User: The target is DsbE, a thiol:disulfide interchange protein from Sphaerotilaceae, possibly just one domain of it. The binder is a nanobody.

Target: MPIASVPSADGAPVPLHDGKAKVTYVDFWASWCGPCRQSFPWMNRMQAKYGAQGLRIVAVNLDASRADAQAFLKEVPASVSLGFDPKGDSARRVGVRTIPSSVLLGPDGRVLMQHSGFRAEDEADLEARIAAALKTP

Starting nanobody: QVQLVESGGGLVQSGDSLRLSCTASGRTSSIYSMGWYRQAPGKRRELVADITDDGSTNYADSVKGRFTISRDNTKDTVYLQMNSLKPEDTAVYYCNAPLPGEFRAYWGKGTQVTVSS

Predicted starting complex, target first:
Amino acid sequence: MPIASVPSADGAPVPLHDGKAKVTYVDFWASWCGPCRQSFPWMNRMQAKYGAQGLRIVAVNLDASRADAQAFLKEVPASVSLGFDPKGDSARRVGVRTIPSSVLLGPDGRVLMQHSGFRAEDEADLEARIAAALKTP
Amino acid sequence: QVQLVESGGGLVQSGDSLRLSCTASGRTSSIYSMGWYRQAPGKRRELVADITDDGSTNYADSVKGRFTISRDNTKDTVYLQMNSLKPEDTAVYYCNAPLPGEFRAYWGKGTQVTVSS
């Protein structure tokens, strides 16, 4: 199912189909999720590496409390776009059931890939999928 | 419904060791990660350590080298070996586990650890 928008830092929707991002990588996380911490250094590197080629990374927080999310972010720096969705509606719409989880979206908001968990051995395959999606006309 | 039961807390002296355990019961699917958090009076609950189903671990800087997390997947039990305890380790220790299909964690009721100087 295509997605038109993701939550933003202030809760307002951010459209995916603005004609600028070719590929959107959406990460779902919460402050109570210890393993969610592992993806942020990698996401920061991917945003820096592929941003000019049309990659947009959005890390969507699922905490009920914004203060908990903010405390996490003081310890785990994020240089990617942030979204906040305490009801979890955006995650459910893409079929995410657990966190950490991520989806790779095409320019029309269709899900190109869904990945559960985040482990160091996943980094190479996830990057290859991002690179391949960026090359598709 | 999942229930998490912690055990192993107590009152000890600085430099002592304790081993905490936490068992998850009532689940029908595998648990990706289990973790230990702690909360001292007047402070926010903070991560101590977590472990994934494949054995990958993460530790808070304040406990690295002193604490070891381990897991028995056949019993859905996570352990925290706490060596070289310090008074600043005094807190209620909570086990957590997220569940598939939910965007929240289940938490145990906690076990008190008190380290006297």

Where is the site?

Expert: It spans the target's Trp32-Cys33-Gly34-Pro35 stretch, the loop from Val96 to Ile99, and neighbors including Leu62, Ala91, Arg92 and Arg119. Numbering is sequential along each chain, not an antibody scheme. All structures and effects on binding here are computed estimates, not measurements.

User: With the starting nanobody as the baseline, does the G101P/F103Y mutant show enhanced affinity?

Expert: No, predicted affinity is greatly diminished. In CDR3, Gly101 forms a backbone hydrogen bond with target Arg97, which proline, lacking an amide hydrogen, loses. Phe103 sits in a largely hydrophobic target pocket. Tyrosine there bonds to the backbone of target Val96 but leaves Gly88, Arg97 and Ile99. Either replacement could be responsible.

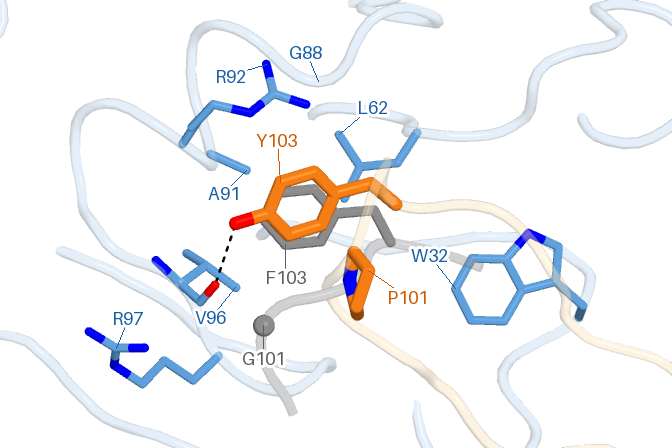
G101P and F103Y near target Val96 and Arg97, with old side chains gray, new ones orange and target residues blue. Throughout, dashed lines are the polar contacts of just the one model drawn; the text follows the consensus of the predictions, so the two can differ.

User: Statement: S33K with P100Q would impair recognition of the target. True?

Expert: True, the prediction is impaired recognition. Ser33 in CDR1 rests against target Pro35, which lysine only grazes, and CDR3 position 100 trades target Thr98 for Arg97. Added positive charge may suit this arginine-rich site poorly.

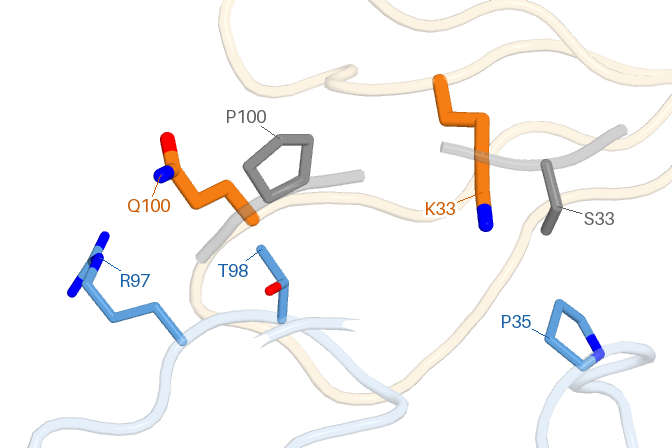
S33K and P100Q with target Pro35, Arg97 and Thr98.

User: Is the P100S/E102N mutant a poorer binder than the baseline?

Expert: Yes, it is predicted to be poorer. Pro100 lies against target Thr98, whereas serine only skims Thr98 and Arg97. Position 102 is marginal with either residue, though asparagine removes a negative charge near target arginines.

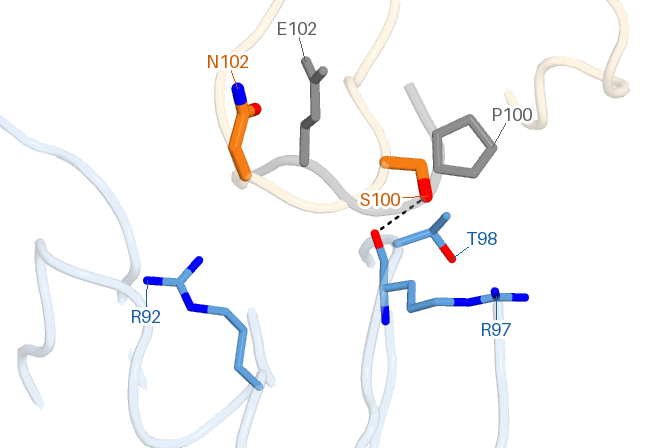
P100S and E102N with target Arg92, Arg97 and Thr98.

User: Does S33E with P100E enhance affinity?

Expert: Yes, predicted affinity is enhanced, and this mutant becomes the baseline. Glu33 keeps target Pro35 and adds a hydrogen bond to the Gly34 backbone. Glu100 keeps target Thr98 and forms a salt bridge with Arg97. The binder's Tyr32 also shifts, meeting target Thr98 and bonding to the Ile99 backbone. Both carboxylates find partners, so both may contribute.

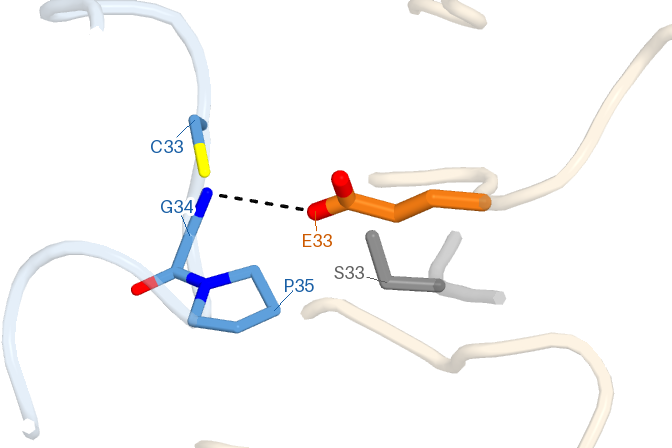
S33E beside target Cys33, Gly34 and Pro35.

User: Statement: P98L with F103S would impair recognition. True?

Expert: True, modelled recognition is severely impaired. Leu98 in CDR3 keeps proline's contact with target Trp32 and adds Cys33. Ser103, however, gives up target Leu62, Ala91, Arg92 and Val96, and the hydrogen bonds from binder Glu33 and Gly101 disappear. An emptied pocket is the likely cost.

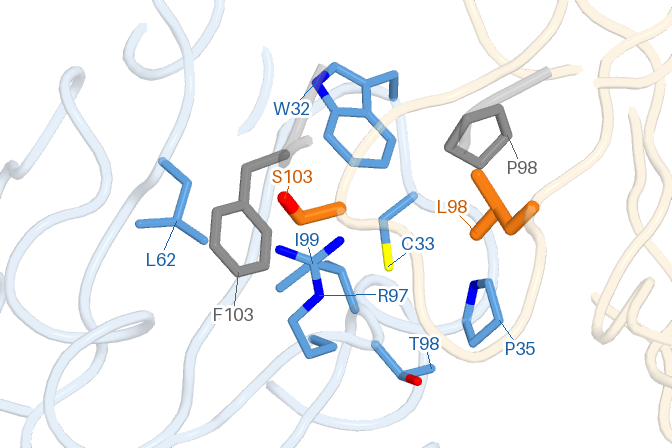
P98L and F103S with target Trp32, Cys33, Leu62 and Ile99.

User: Is the T52L/E100T mutant a poorer binder?

Expert: Yes, poorer in the prediction. Leu52 in CDR2 meets target Pro35 more fully than threonine does. Thr100 stays against target Arg97 and Thr98 but cannot form the salt bridge, and binder Asn96 loses its bond to target Trp32. These losses probably outweigh the extra packing.

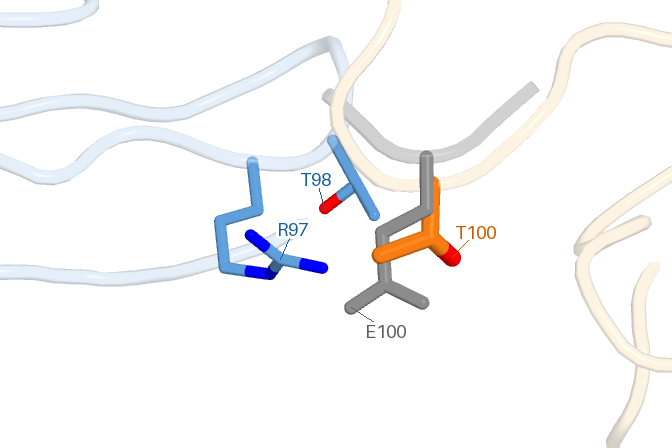
E100T beside target Arg97 and Thr98.

User: Does G101A with F103Y enhance affinity?

Expert: No, expected affinity is greatly diminished. The mutant cannot be placed reliably on the target, so its contacts are unknown. Both replacements add bulk where the baseline bonds to target Arg97 and fills the neighboring pocket, perhaps crowding a snug fit.

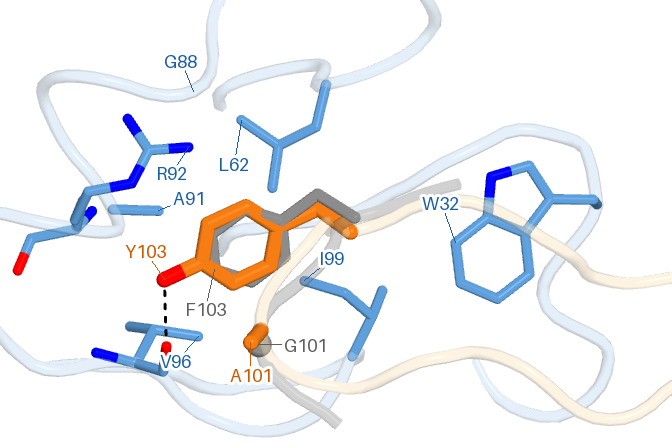
G101A and F103Y with target Leu62, Ala91, Arg92 and Val96.

User: Statement: Y32Q with A105F would impair recognition. True?

Expert: True, predicted recognition is badly impaired, with no dependable binding arrangement. Glutamine removes the CDR1 ring that lies against target Thr98, while phenylalanine puts a large ring where the small Ala105 meets target Trp32. Lost packing and crowding are both plausible.

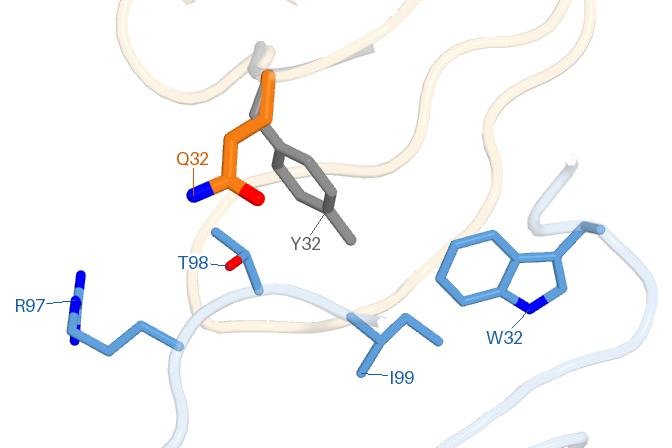
Y32Q, laid onto the earlier design's pose, near target Thr98 and Ile99.

User: Is the D50Y/T52V mutant a poorer binder?

Expert: No, it is predicted to be a better binder and becomes the baseline. In CDR2, Tyr50 meets target Gly34 and Pro35 just as aspartate does, and Val52, like threonine, only brushes Pro35. The unchanged partners do not explain the gain, though less polar side chains may suit this uncharged patch.

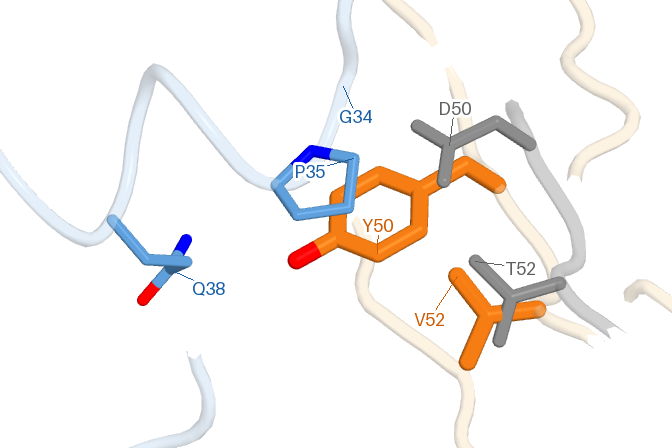
D50Y and T52V with target Gly34, Pro35 and Gln38.

User: Does E33Q with E100D enhance affinity?

Expert: No, computed affinity is diminished. Asp100 preserves the contacts with target Arg97 and Thr98, including the salt bridge. Gln33 stays against target Pro35 but loses the bond to Gly34. That suggests a carboxylate accepts this backbone hydrogen bond better, although the shorter acid at 100 could also matter.

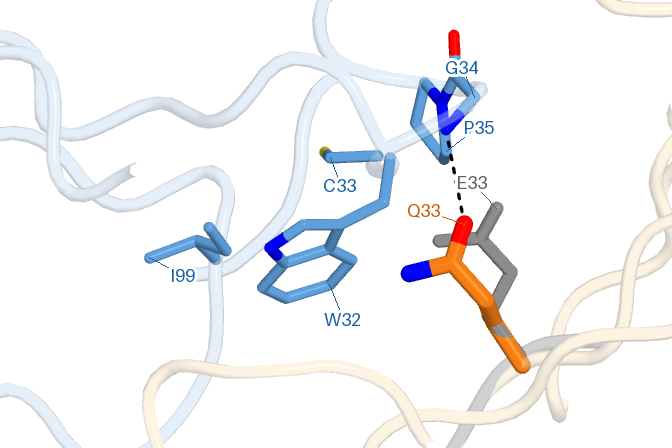
E33Q beside target Gly34 and Pro35.

User: Statement: F103L with R104M would impair recognition. True?

Expert: True, recognition is expected to suffer greatly. Leu103 keeps target Leu62 and Val96 and meets Arg97, but loses Ala91, Arg92 and Ile99. Position 104 hardly reaches target Trp32 either way. Binder Tyr32 and Glu33 also lose their hydrogen bonds. Hydrophobicity alone seems insufficient for the pocket.

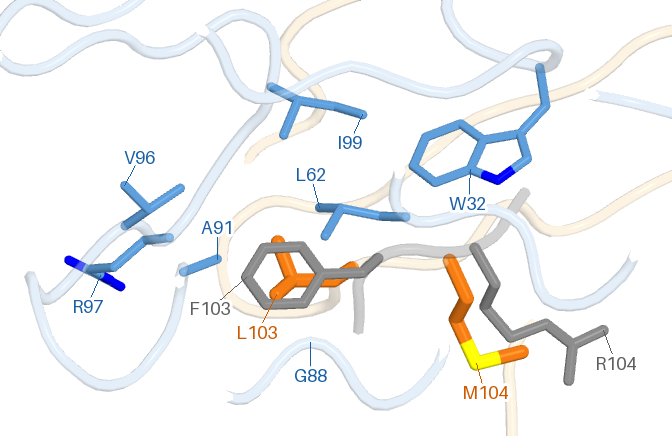
F103L and R104M with target Trp32, Leu62, Val96 and Ile99.

User: Is the Y50V/D54Y mutant a poorer binder?

Expert: Yes, far poorer in the prediction. Val50 reaches target Gly34 but no longer Pro35. In the same loop, Asp54 forms a salt bridge with target Arg119, whereas tyrosine finds no lasting partner. Both losses may count.

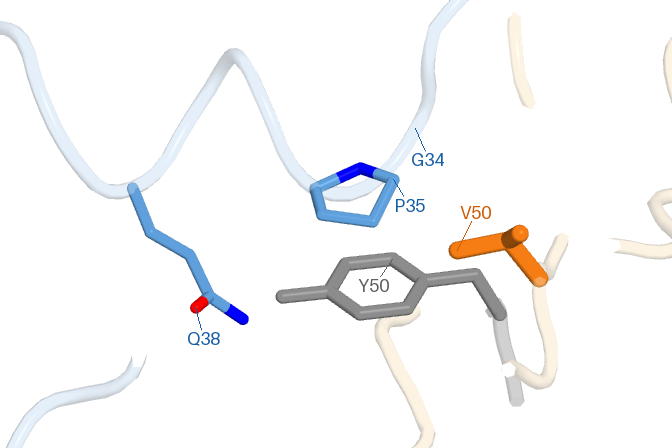
Y50V beside target Gly34, Pro35 and Gln38.

User: Does Y50D with E100Y enhance affinity?

Expert: No, predicted affinity falls sharply, and the mutant has no trustworthy placement. Aspartate removes the ring over target Gly34 and Pro35, and tyrosine removes the charge paired with target Arg97. Earlier baselines accommodate Asp50, so suspicion leans toward Tyr100.

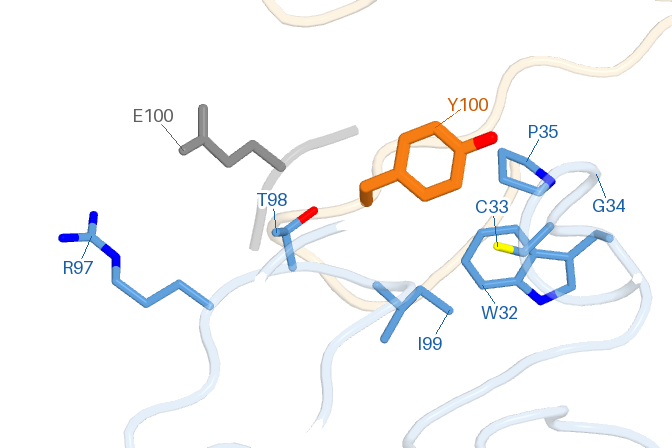
E100Y near target Arg97, Thr98 and Ile99.

User: Statement: Y32M with N96V would impair recognition. True?

Expert: True, modelled recognition is heavily impaired. Met32 scarcely reaches target Thr98 and loses tyrosine's bond to the Ile99 backbone. Asn96 in CDR3 bonds to the backbone of target Trp32, which valine's side chain cannot do. The exposed target backbone probably needs these polar partners.

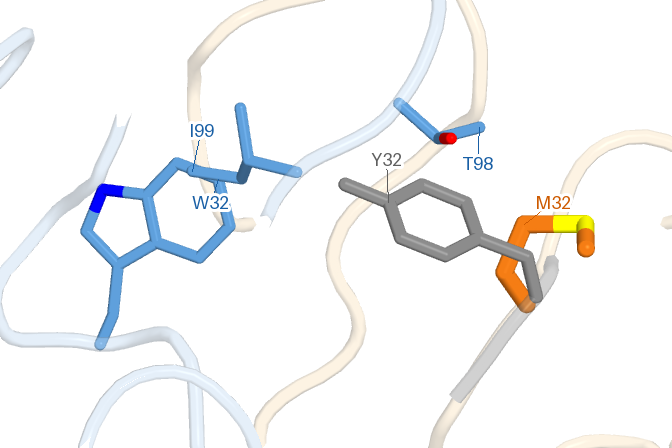
Y32M near target Trp32, Thr98 and Ile99.

User: Is the L99Y/F103W mutant a poorer binder?

Expert: Yes, it is predicted to be much poorer. Binder Leu99 just grazes target Arg97, and tyrosine makes no stable contact. Trp103 occupies the pocket, gaining target Gly88 and a backbone-mediated bond to Trp32 but losing Ile99. Binder Tyr32 and Glu33 lose their hydrogen bonds, so the larger ring may push the nanobody out of register.

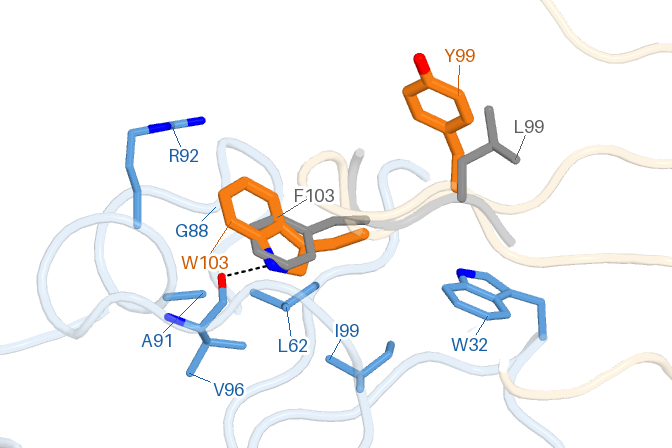
L99Y and F103W with target Trp32, Leu62, Gly88 and Val96.

User: Does D54M with G101L enhance affinity?

Expert: No, computed affinity is greatly diminished. Met54 loses the salt bridge to target Arg119. Leu101 keeps the backbone bond to target Arg97 and adds packing there, so its contacts show no fault. The cost may be the missing charge, or a loop shape that needs glycine's flexibility.

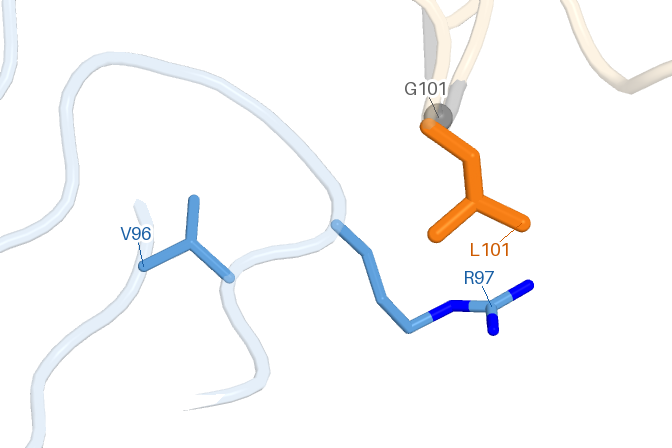
G101L beside target Val96 and Arg97.

User: Statement: Y50Q with G101R would impair recognition. True?

Expert: True, predicted recognition is strongly impaired. Gln50 keeps target Pro35 but loses Gly34, and binder Glu33 leaves both. Arg101 retains the bond to target Arg97 and adds one to Arg92, yet brings positive charge near both arginines. Repulsion, loop strain or the lost Tyr50 ring could each contribute.

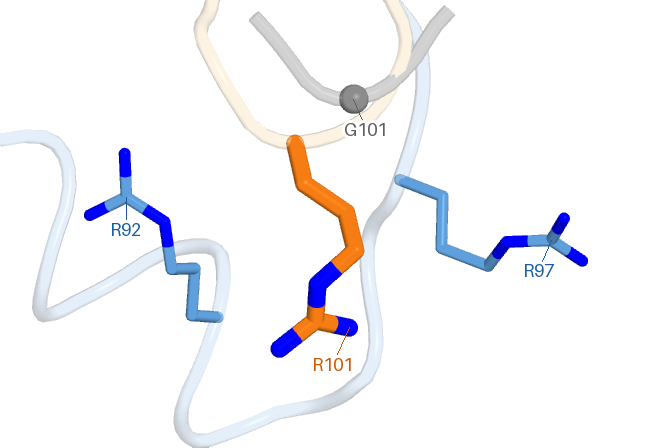
G101R beside target Arg92 and Arg97.

User: Is the Y32F/F103S mutant a poorer binder?

Expert: Yes, far poorer by prediction, with no reliable fit to the target. Phe32 lacks the hydroxyl that presumably bonds to target Ile99, and Ser103 lacks the ring that fills the pocket. Their effects cannot be separated here.

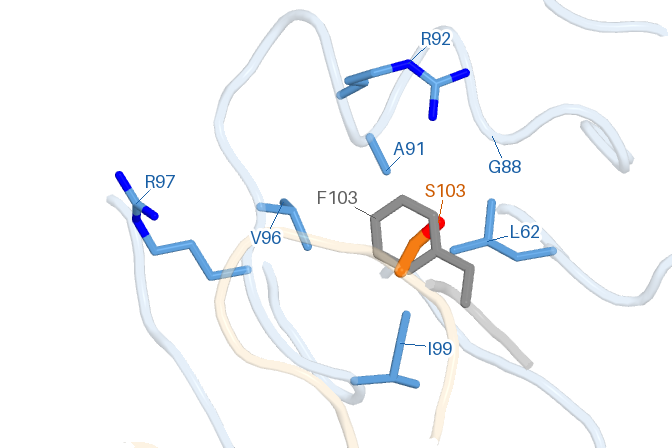
F103S with target Leu62, Ala91, Arg92, Val96 and Ile99.

User: Which design comes out best overall?

Expert: The one carrying S33E, D50Y, T52V and P100E. It is predicted to bind far better than the starting nanobody, with a confidently modelled interface.

Final nanobody: QVQLVESGGGLVQSGDSLRLSCTASGRTSSIYEMGWYRQAPGKRRELVAYIVDDGSTNYADSVKGRFTISRDNTKDTVYLQMNSLKPEDTAVYYCNAPLEGEFRAYWGKGTQVTVSS

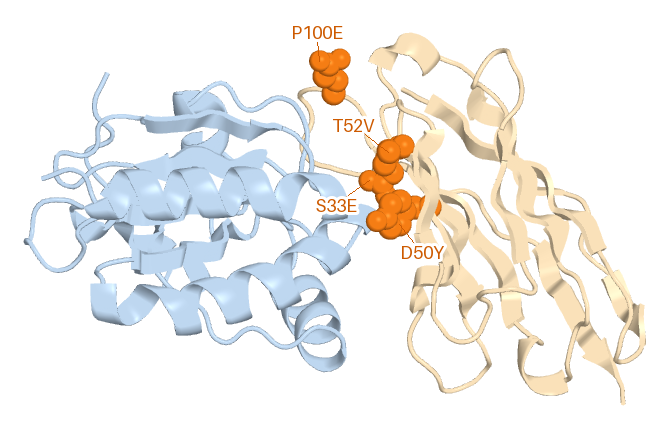
The final complex, with the target pale blue, the nanobody pale orange and side chains that differ from the start as orange spheres.

User: What does this target want from a binder?

Expert: The predictions favor phenylalanine at binder position 103, in the pocket formed by target Leu62, Ala91, Arg92, Val96 and Ile99, and glycine at 101, bonded to the Arg97 backbone. Every mutant altering either fares far worse, although each carries two replacements.

They also favor acids at the binder's edges: Glu100 for target Arg97, Asp54 for Arg119, and Glu33 for the Gly34 backbone. Binder Tyr32 and Asn96 supply hydrogen bonds to the backbones of target Ile99 and Trp32. Tyr50, favored together with Val52, covers target Gly34 and Pro35, while the compact Pro98 and Ala105 sit against target Trp32.

The things to avoid, by these predictions, are resizing the ring at 103, adding a side chain at 101, bringing positive charge to 33 or 101, and trading hydrogen bonds or salt bridges for hydrophobic bulk.